The starting design is a 121-residue nanobody that sits across helix, strand and loop residues of its target, a glutaredoxin family protein from Actinomycetota. All structures and binding effects here are computed, not measured.

Target: MRDIVLFGKPGCHLCDEARAALDEAGVERREVDITLDPRLFREYGERIPVLSVDGEVVLELMWDAEDLRTRLGSLEA

Starting design: QWQLVESGGGLVQAGGSLRLSCTASGFTDRAIYMGWYRQTAGNEREWVALIHHTGRTRYADSVKGRFTISRDNAKNTVYLQMNSLKPEDTAVYYCTANTGIPGTYPAKTYWGQGTPVTVSS

Predicted starting complex, target first:
Amino acid sequence: MRDIVLFGKPGCHLCDEARAALDEAGVERREVDITLDPRLFREYGERIPVLSVDGEVVLELMWDAEDLRTRLGSLEA
Amino acid sequence: QWQLVESGGGLVQAGGSLRLSCTASGFTDRAIYMGWYRQTAGNEREWVALIHHTGRTRYADSVKGRFTISRDNAKNTVYLQMNSLKPEDTAVYYCTANTGIPGTYPAKTYWGQGTPVTVSS
Repeated sequence: MRDIVLFGKPGCHLCDEARAALDEAGVERREVDITLDPRLFREYGERIPVLSVDGEVVLELMWDAEDLRTRLGSLEA
Repeated sequence: QWQLVESGGGLVQAGGSLRLSCTASGFTDRAIYMGWYRQTAGNEREWVALIHHTGRTRYADSVKGRFTISRDNAKNTVYLQMNSLKPEDTAVYYCTANTGIPGTYPAKTYWGQGTPVTVSS
């Protein structure tokens, strides 16, 4: 029932790193391109990559696989 | 609870240097990253330099090679050394920190009040 969403855009180097961290950790997620929705771009354009879980932002901008595992592991425990 | 206080801004001639400082207080655990954004007149703010708690750094292309971010963990202070300044670097510079430490803290970005930097040609 967890809704894991990565907000980002193409050509974003920090977003590429976030995708790699999610892949390394084996985290399934929906990926949303914020450039396709002006409301998302206004909300997240200066903050991507944004990872949300059940609608709550848990990581933004600069984070790696260790941050991801620590944050998600705490939520799953 | 979390407070970020910037210092070091001012007026400088093109080609000159400035060093910004930002001291964090009220933190019980370390931030995931700290860094600097800037906002030029009539534009959205943009990040310019970031430092992860492991020491890894990232720079916006516009400042790469001219700006250096560093951190003094003993003082909970992050620095931005700005060299070879250009009039285009004129902006209000904001210190930021992001928390996402496991447990009770949701991910949030905290901001200082900003320190103005003017680079005259």

Numbering is sequential along each chain and follows no antibody scheme. Binder Y33, Y37 and L50 gather around the target's hydrophobic L61 and M62, while framework W47 rests on target L14. CDR2 faces acidic residues: H52 and H53 hydrogen-bond to target D67, and R56 and R58 form salt bridges with target D64 and E17, respectively. CDR3 reaches target V58, E60 and S74.

Each step makes one or two swaps in the current lead, the best design so far.

## Step 1: T109V

The T109V variant's predicted binding underperforms that of the starting design. In CDR3, threonine hydrogen-bonds to target E60. Valine is similar in size and still touches E60, but it has no hydroxyl, so the lost bond is the likely cost.

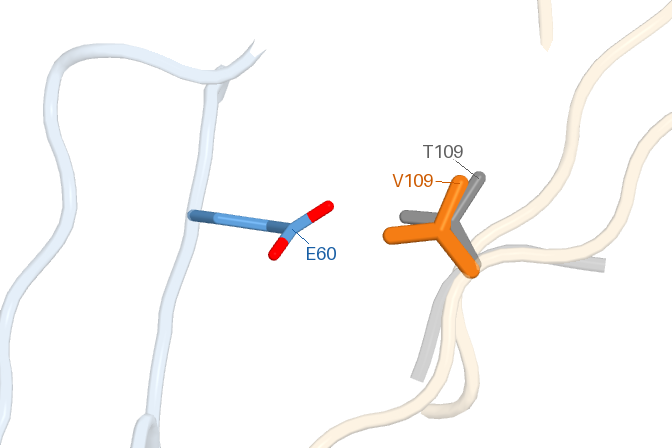
T109V beside target E60, with the old side chain gray, the new one orange and the target blue. The close-ups each come from a single predicted structure, whose polar contacts are dashed; only those that persist from model to model count as bonds in the text.

## Step 2: L50I and T109S

With L50I and T109S, binding is expected to decrease relative to the starting design. Isoleucine keeps the CDR2 contacts with target L61 and M62, but serine only grazes target E60. Binder Y37 and W47 also lose their packing against target L61 and L14. Either swap could be responsible.

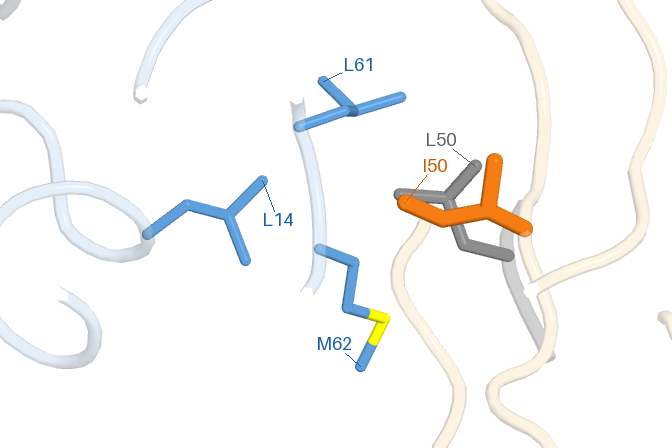
L50I with target L14, L61 and M62.

## Step 3: N98R

The N98R variant, set against the starting design, is a far weaker predicted binder. This CDR3 asparagine just brushes target E60. Arginine might seem a natural partner for that acid, but the variant cannot be placed reliably, so contacts do not explain the loss.

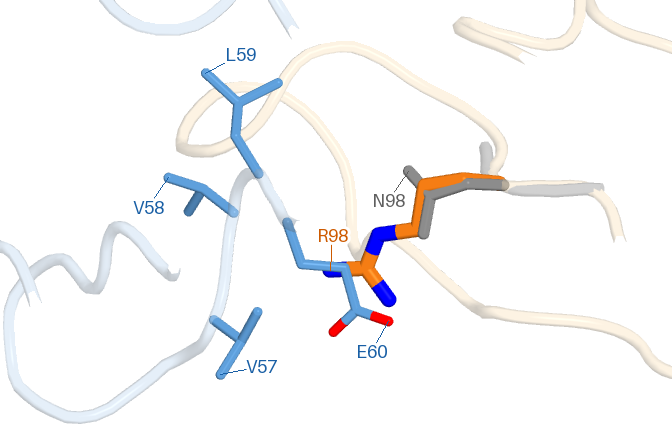
N98R laid onto the earlier design's pose, near target V57, V58, L59 and E60.

## Step 4: Y33V

The Y33V variant underperforms the starting design in modelled binding. The CDR1 tyrosine lies against target L61 and M62. Valine's placement is uncertain, but it is plausibly too short to cover this patch as the ring does.

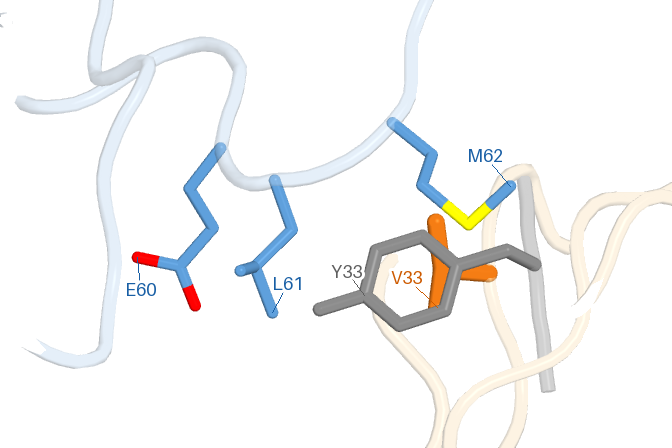
Y33V with target E60, L61 and M62.

## Step 5: P106K

With P106K, binding is expected to increase greatly over the starting design. The CDR3 proline hardly reaches target E56 and R71. Lysine lies against E56, forms a salt bridge with it and makes a backbone hydrogen bond to R71. Opposite charges and a backbone freed from proline's ring may both help.

Elsewhere, binder W47 and N98 gain hydrogen bonds to target E46 and E60, while binder I32 leaves target W63. This variant becomes the current lead.

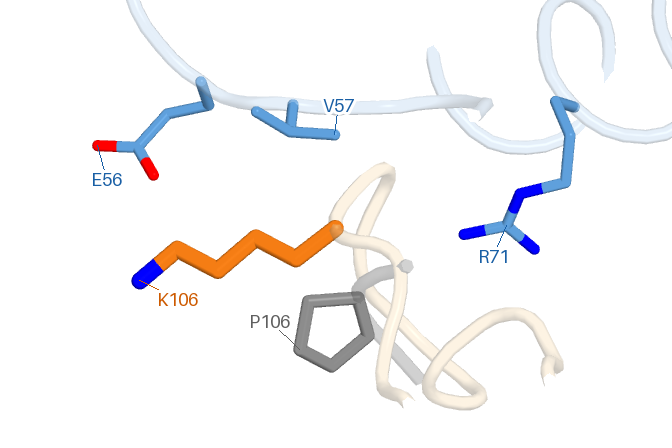
P106K with target E56, V57 and R71.

## Step 6: R56K

The R56K variant is predicted to bind about as well as the current lead. In the lead, this CDR2 arginine now pairs with target E17 and touches M62. Lysine does both, suggesting that either long, positive side chain serves. R56 stays.

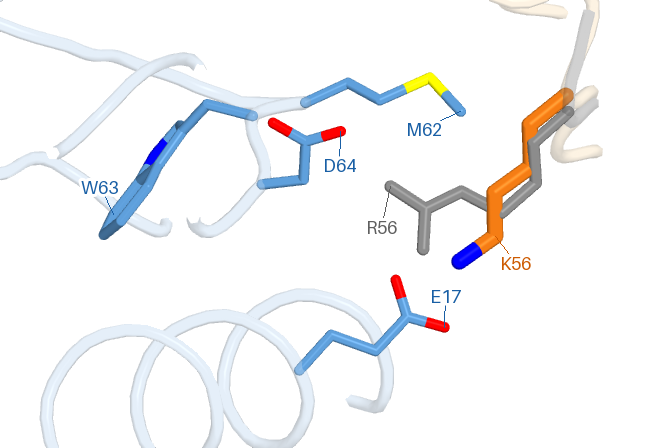
R56K with target E17, M62, W63 and D64.

## Step 7: T104D and Y105D

The variant with T104D and Y105D falls far short of the current lead in computed binding. In the lead's CDR3, T104 makes a backbone hydrogen bond to target R71, and Y105 lies against target E56, V58 and L75. The variant has no dependable pose, though two added acids probably suit this partly hydrophobic, partly acidic surface poorly.

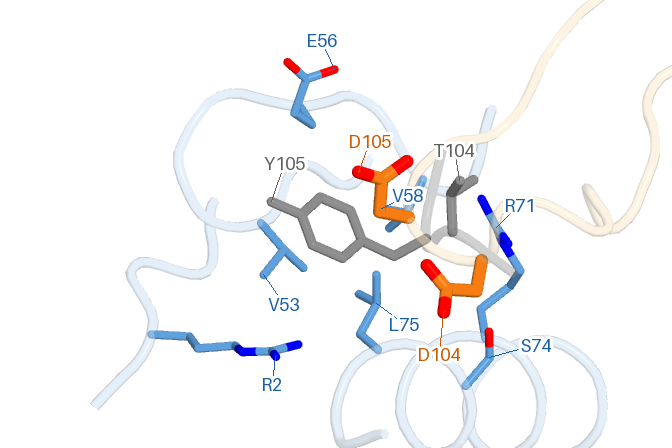
T104D and Y105D among target residues including E56, V58, R71 and L75.

## Step 8: Y33R and R58Y

With Y33R and R58Y, binding is expected to drop far below that of the current lead. The swaps remove the ring covering target L61 and M62, along with the arginine that pairs with target E17 and touches L14 and M62. Either loss could matter, and where the replacements sit is unclear.

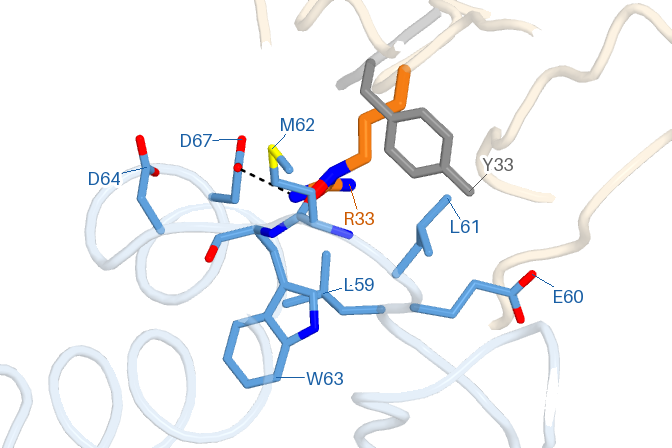
Y33R with the target stretch from L59 to D64, and D67.

## Step 9: I101Q and Y105K

The variant with I101Q and Y105K is modelled as roughly equivalent to the current lead. In CDR3, I101 only skims target R71, and glutamine finds no lasting partner. K105 trades the tyrosine's contacts for packing against target L72 and a backbone hydrogen bond to R71, but sits near the target's positive R2. Binder T104 loses its own bond to R71. Gains and losses may cancel, and neither swap is kept.

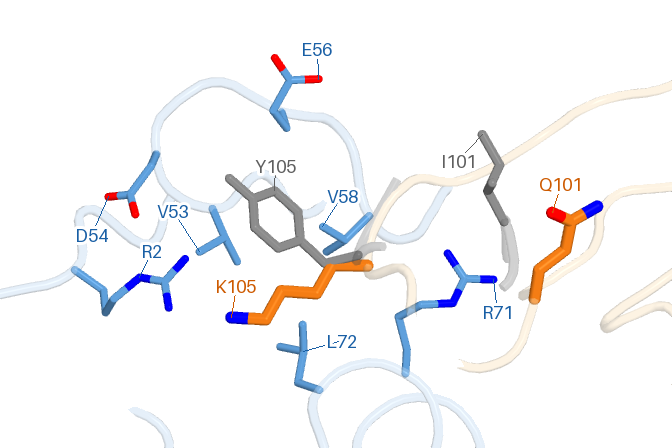
I101Q and Y105K near target residues including R2, R71 and L72.

## Step 10: R58Y and Y105P

The variant with R58Y and Y105P trails the current lead by a wide margin in predicted binding. It gives up the charge that pairs with target E17 and the ring that covers target E56, V58 and L75. No reliable pose emerges. Both variants containing R58Y fare badly, but neither isolates it.

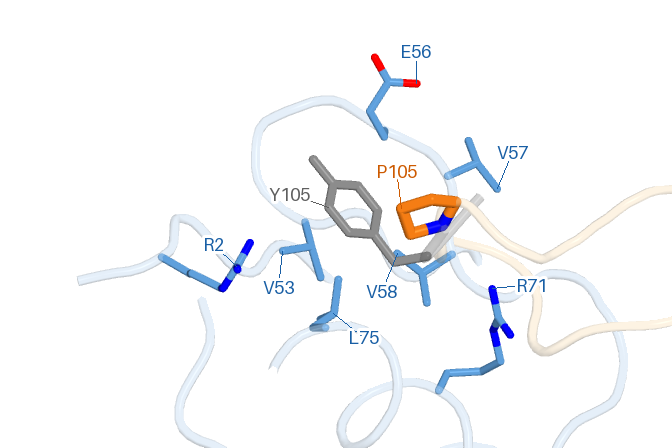
Y105P laid onto the earlier design's pose, near target residues including E56, V58 and L75.

## Step 11: H53R and Y105I

With H53R and Y105I, binding is expected to increase relative to the current lead. Where histidine hydrogen-bonds to target D67, arginine forms salt bridges with both D64 and D67 and leans on E66, a sensible match for this acidic cluster. Neighbouring binder H52 gains contact with target D64.

Isoleucine keeps the hydrophobic contacts with target V58 and L75, drops E56 and adds a backbone hydrogen bond to R71. The swaps' shares cannot be separated, and both are carried forward.

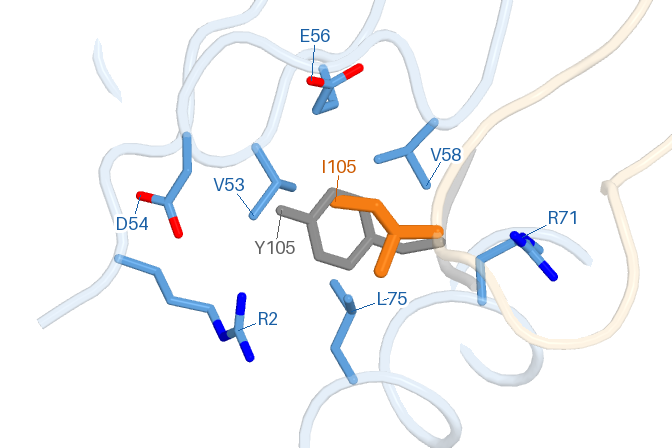
Y105I among target residues including V58, R71 and L75.

## Step 12: I105M and A107T

The variant with I105M and A107T, set against the current lead, is a stronger predicted binder. The longer, flexible methionine loses isoleucine's backbone bond but touches target V53 and R71 as well as V58 and L75, perhaps filling the patch better.

At binder position 107, alanine's packing against target V58 and backbone bond with V57 give way to a hydrogen bond from threonine to the V58 backbone. Binder I32 also meets target D67. The pair enters the current lead together.

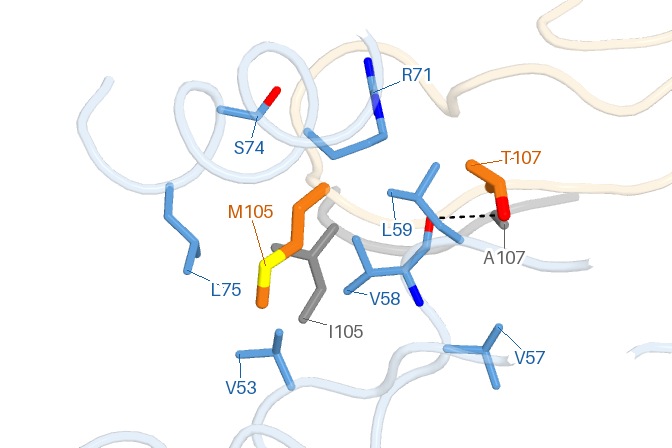
I105M and A107T with target residues including V53, V58, R71 and L75.

## Step 13: T104I and M105D

The variant with T104I and M105D underperforms the current lead in computed binding. I104 keeps the backbone bond to target R71 but not the one to S74. Of methionine's partners, aspartate retains only target L75, and binder T107 loses its bond to target V58. A short, charged side chain probably covers this patch poorly, although T104I may contribute.

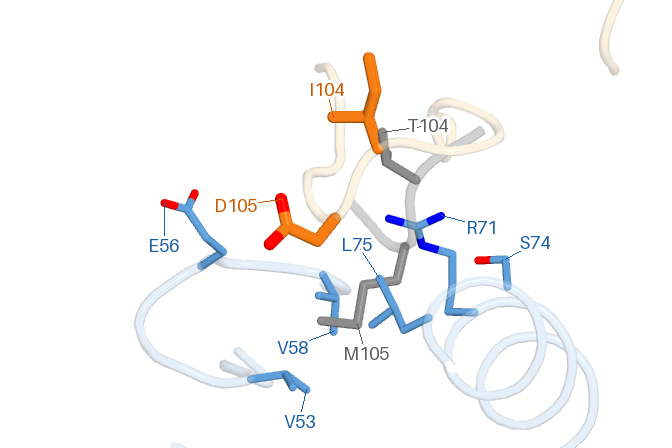
T104I and M105D with target residues including V58, R71, S74 and L75.

## Step 14: I32R and K106L

With I32R and K106L, binding is expected to decrease relative to the current lead. In CDR1, arginine keeps isoleucine's contact with target D67 and adds L59 and W63. Leucine still touches target E56 but lacks lysine's charge and its backbone bond to target R71.

Binder M105 also slips off R71, and binder T107 exchanges its bond to target V58 for contact with V57. The CDR3 losses may outweigh the added contacts.

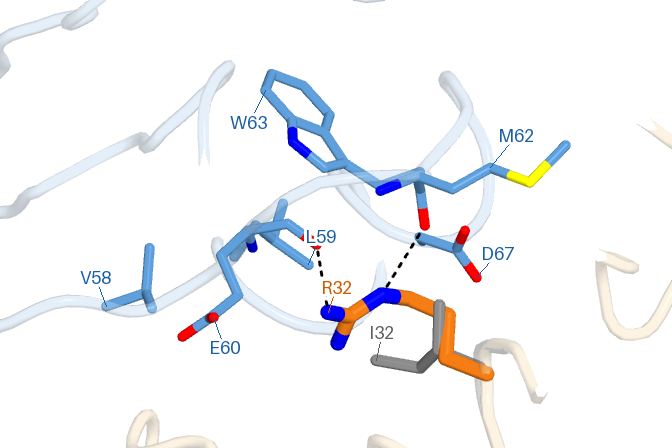
I32R with target residues including L59, W63 and D67.

## Step 15: N98E and T107S

The variant with N98E and T107S is a far weaker predicted binder than the current lead. Glutamate turns a glancing contact with target E60 into a hydrogen bond to its backbone, while serine loses threonine's bond to target V58. Binder W47 and T104 lose backbone bonds to target E46 and R71. Placing an acid beside E60, removing threonine's methyl group, or both, may unsettle the fit.

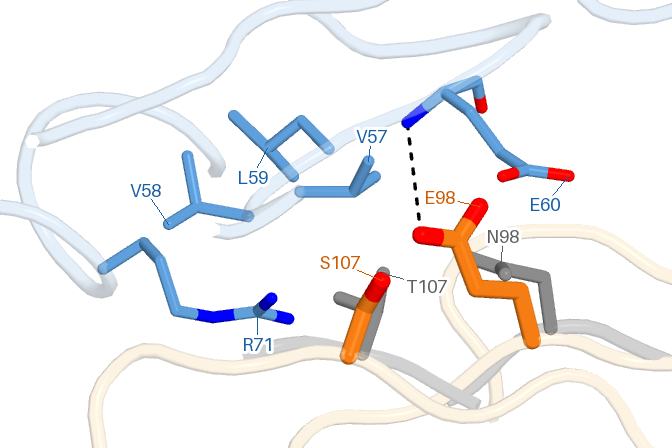
N98E and T107S with target V57 through E60, and R71.

## Step 16: H52T

The H52T variant's modelled binding falls far below that of the current lead. Histidine lies against target M62 and D64 and hydrogen-bonds to D67. Threonine keeps that packing and adds target W63, but bonds to D64 instead.

The effects spread. Binder R53 loses its salt bridge with target D64, binder W47 loses its hold on target E46 and L61, and binder E44 approaches the like-charged target E46. New contacts from binder I32 to target L59 and binder T54 to target D64 apparently do not compensate.

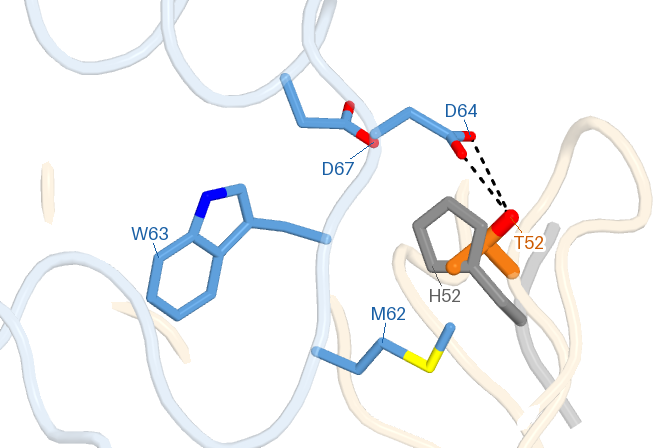
H52T with target M62, W63, D64 and D67.

## What this target wants

The best design overall comes from step 12. It carries H53R, Y105M, P106K and A107T relative to the start, is predicted to bind far better, and has a confidently modelled interface.

Final design: QWQLVESGGGLVQAGGSLRLSCTASGFTDRAIYMGWYRQTAGNEREWVALIHRTGRTRYADSVKGRFTISRDNAKNTVYLQMNSLKPEDTAVYYCTANTGIPGTMKTKTYWGQGTPVTVSS

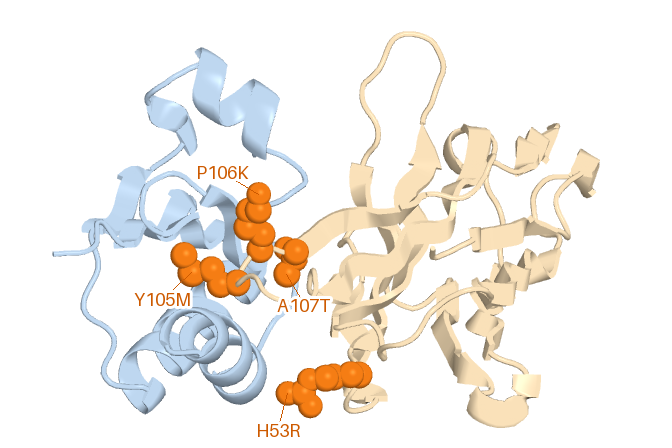
The final complex, with the target pale blue, the binder pale orange and the side chains that differ from the start as orange spheres.

The predictions favor hydrophobic cover for target L61 and M62, supplied by binder Y33, Y37, W47 and L50. Beside it, they favor a CDR2 that complements the target's acids: histidine at 52 for D67, arginine at 53 for D64 and D67, and arginine at 58 for E17. Binder position 56 accepts arginine or lysine.

In CDR3, the clearest single gain is lysine at 106, next to target E56. Methionine at 105, against target V53, V58 and L75, is favored together with threonine at 107, which bonds to the target's strand backbone.

The predictions argue against valine at binder positions 33 or 109, threonine at 52 and arginine at 98. On evidence from paired swaps only, they also discourage acids at 98, 104 or 105 and the loss of positive charge at 58 or 106.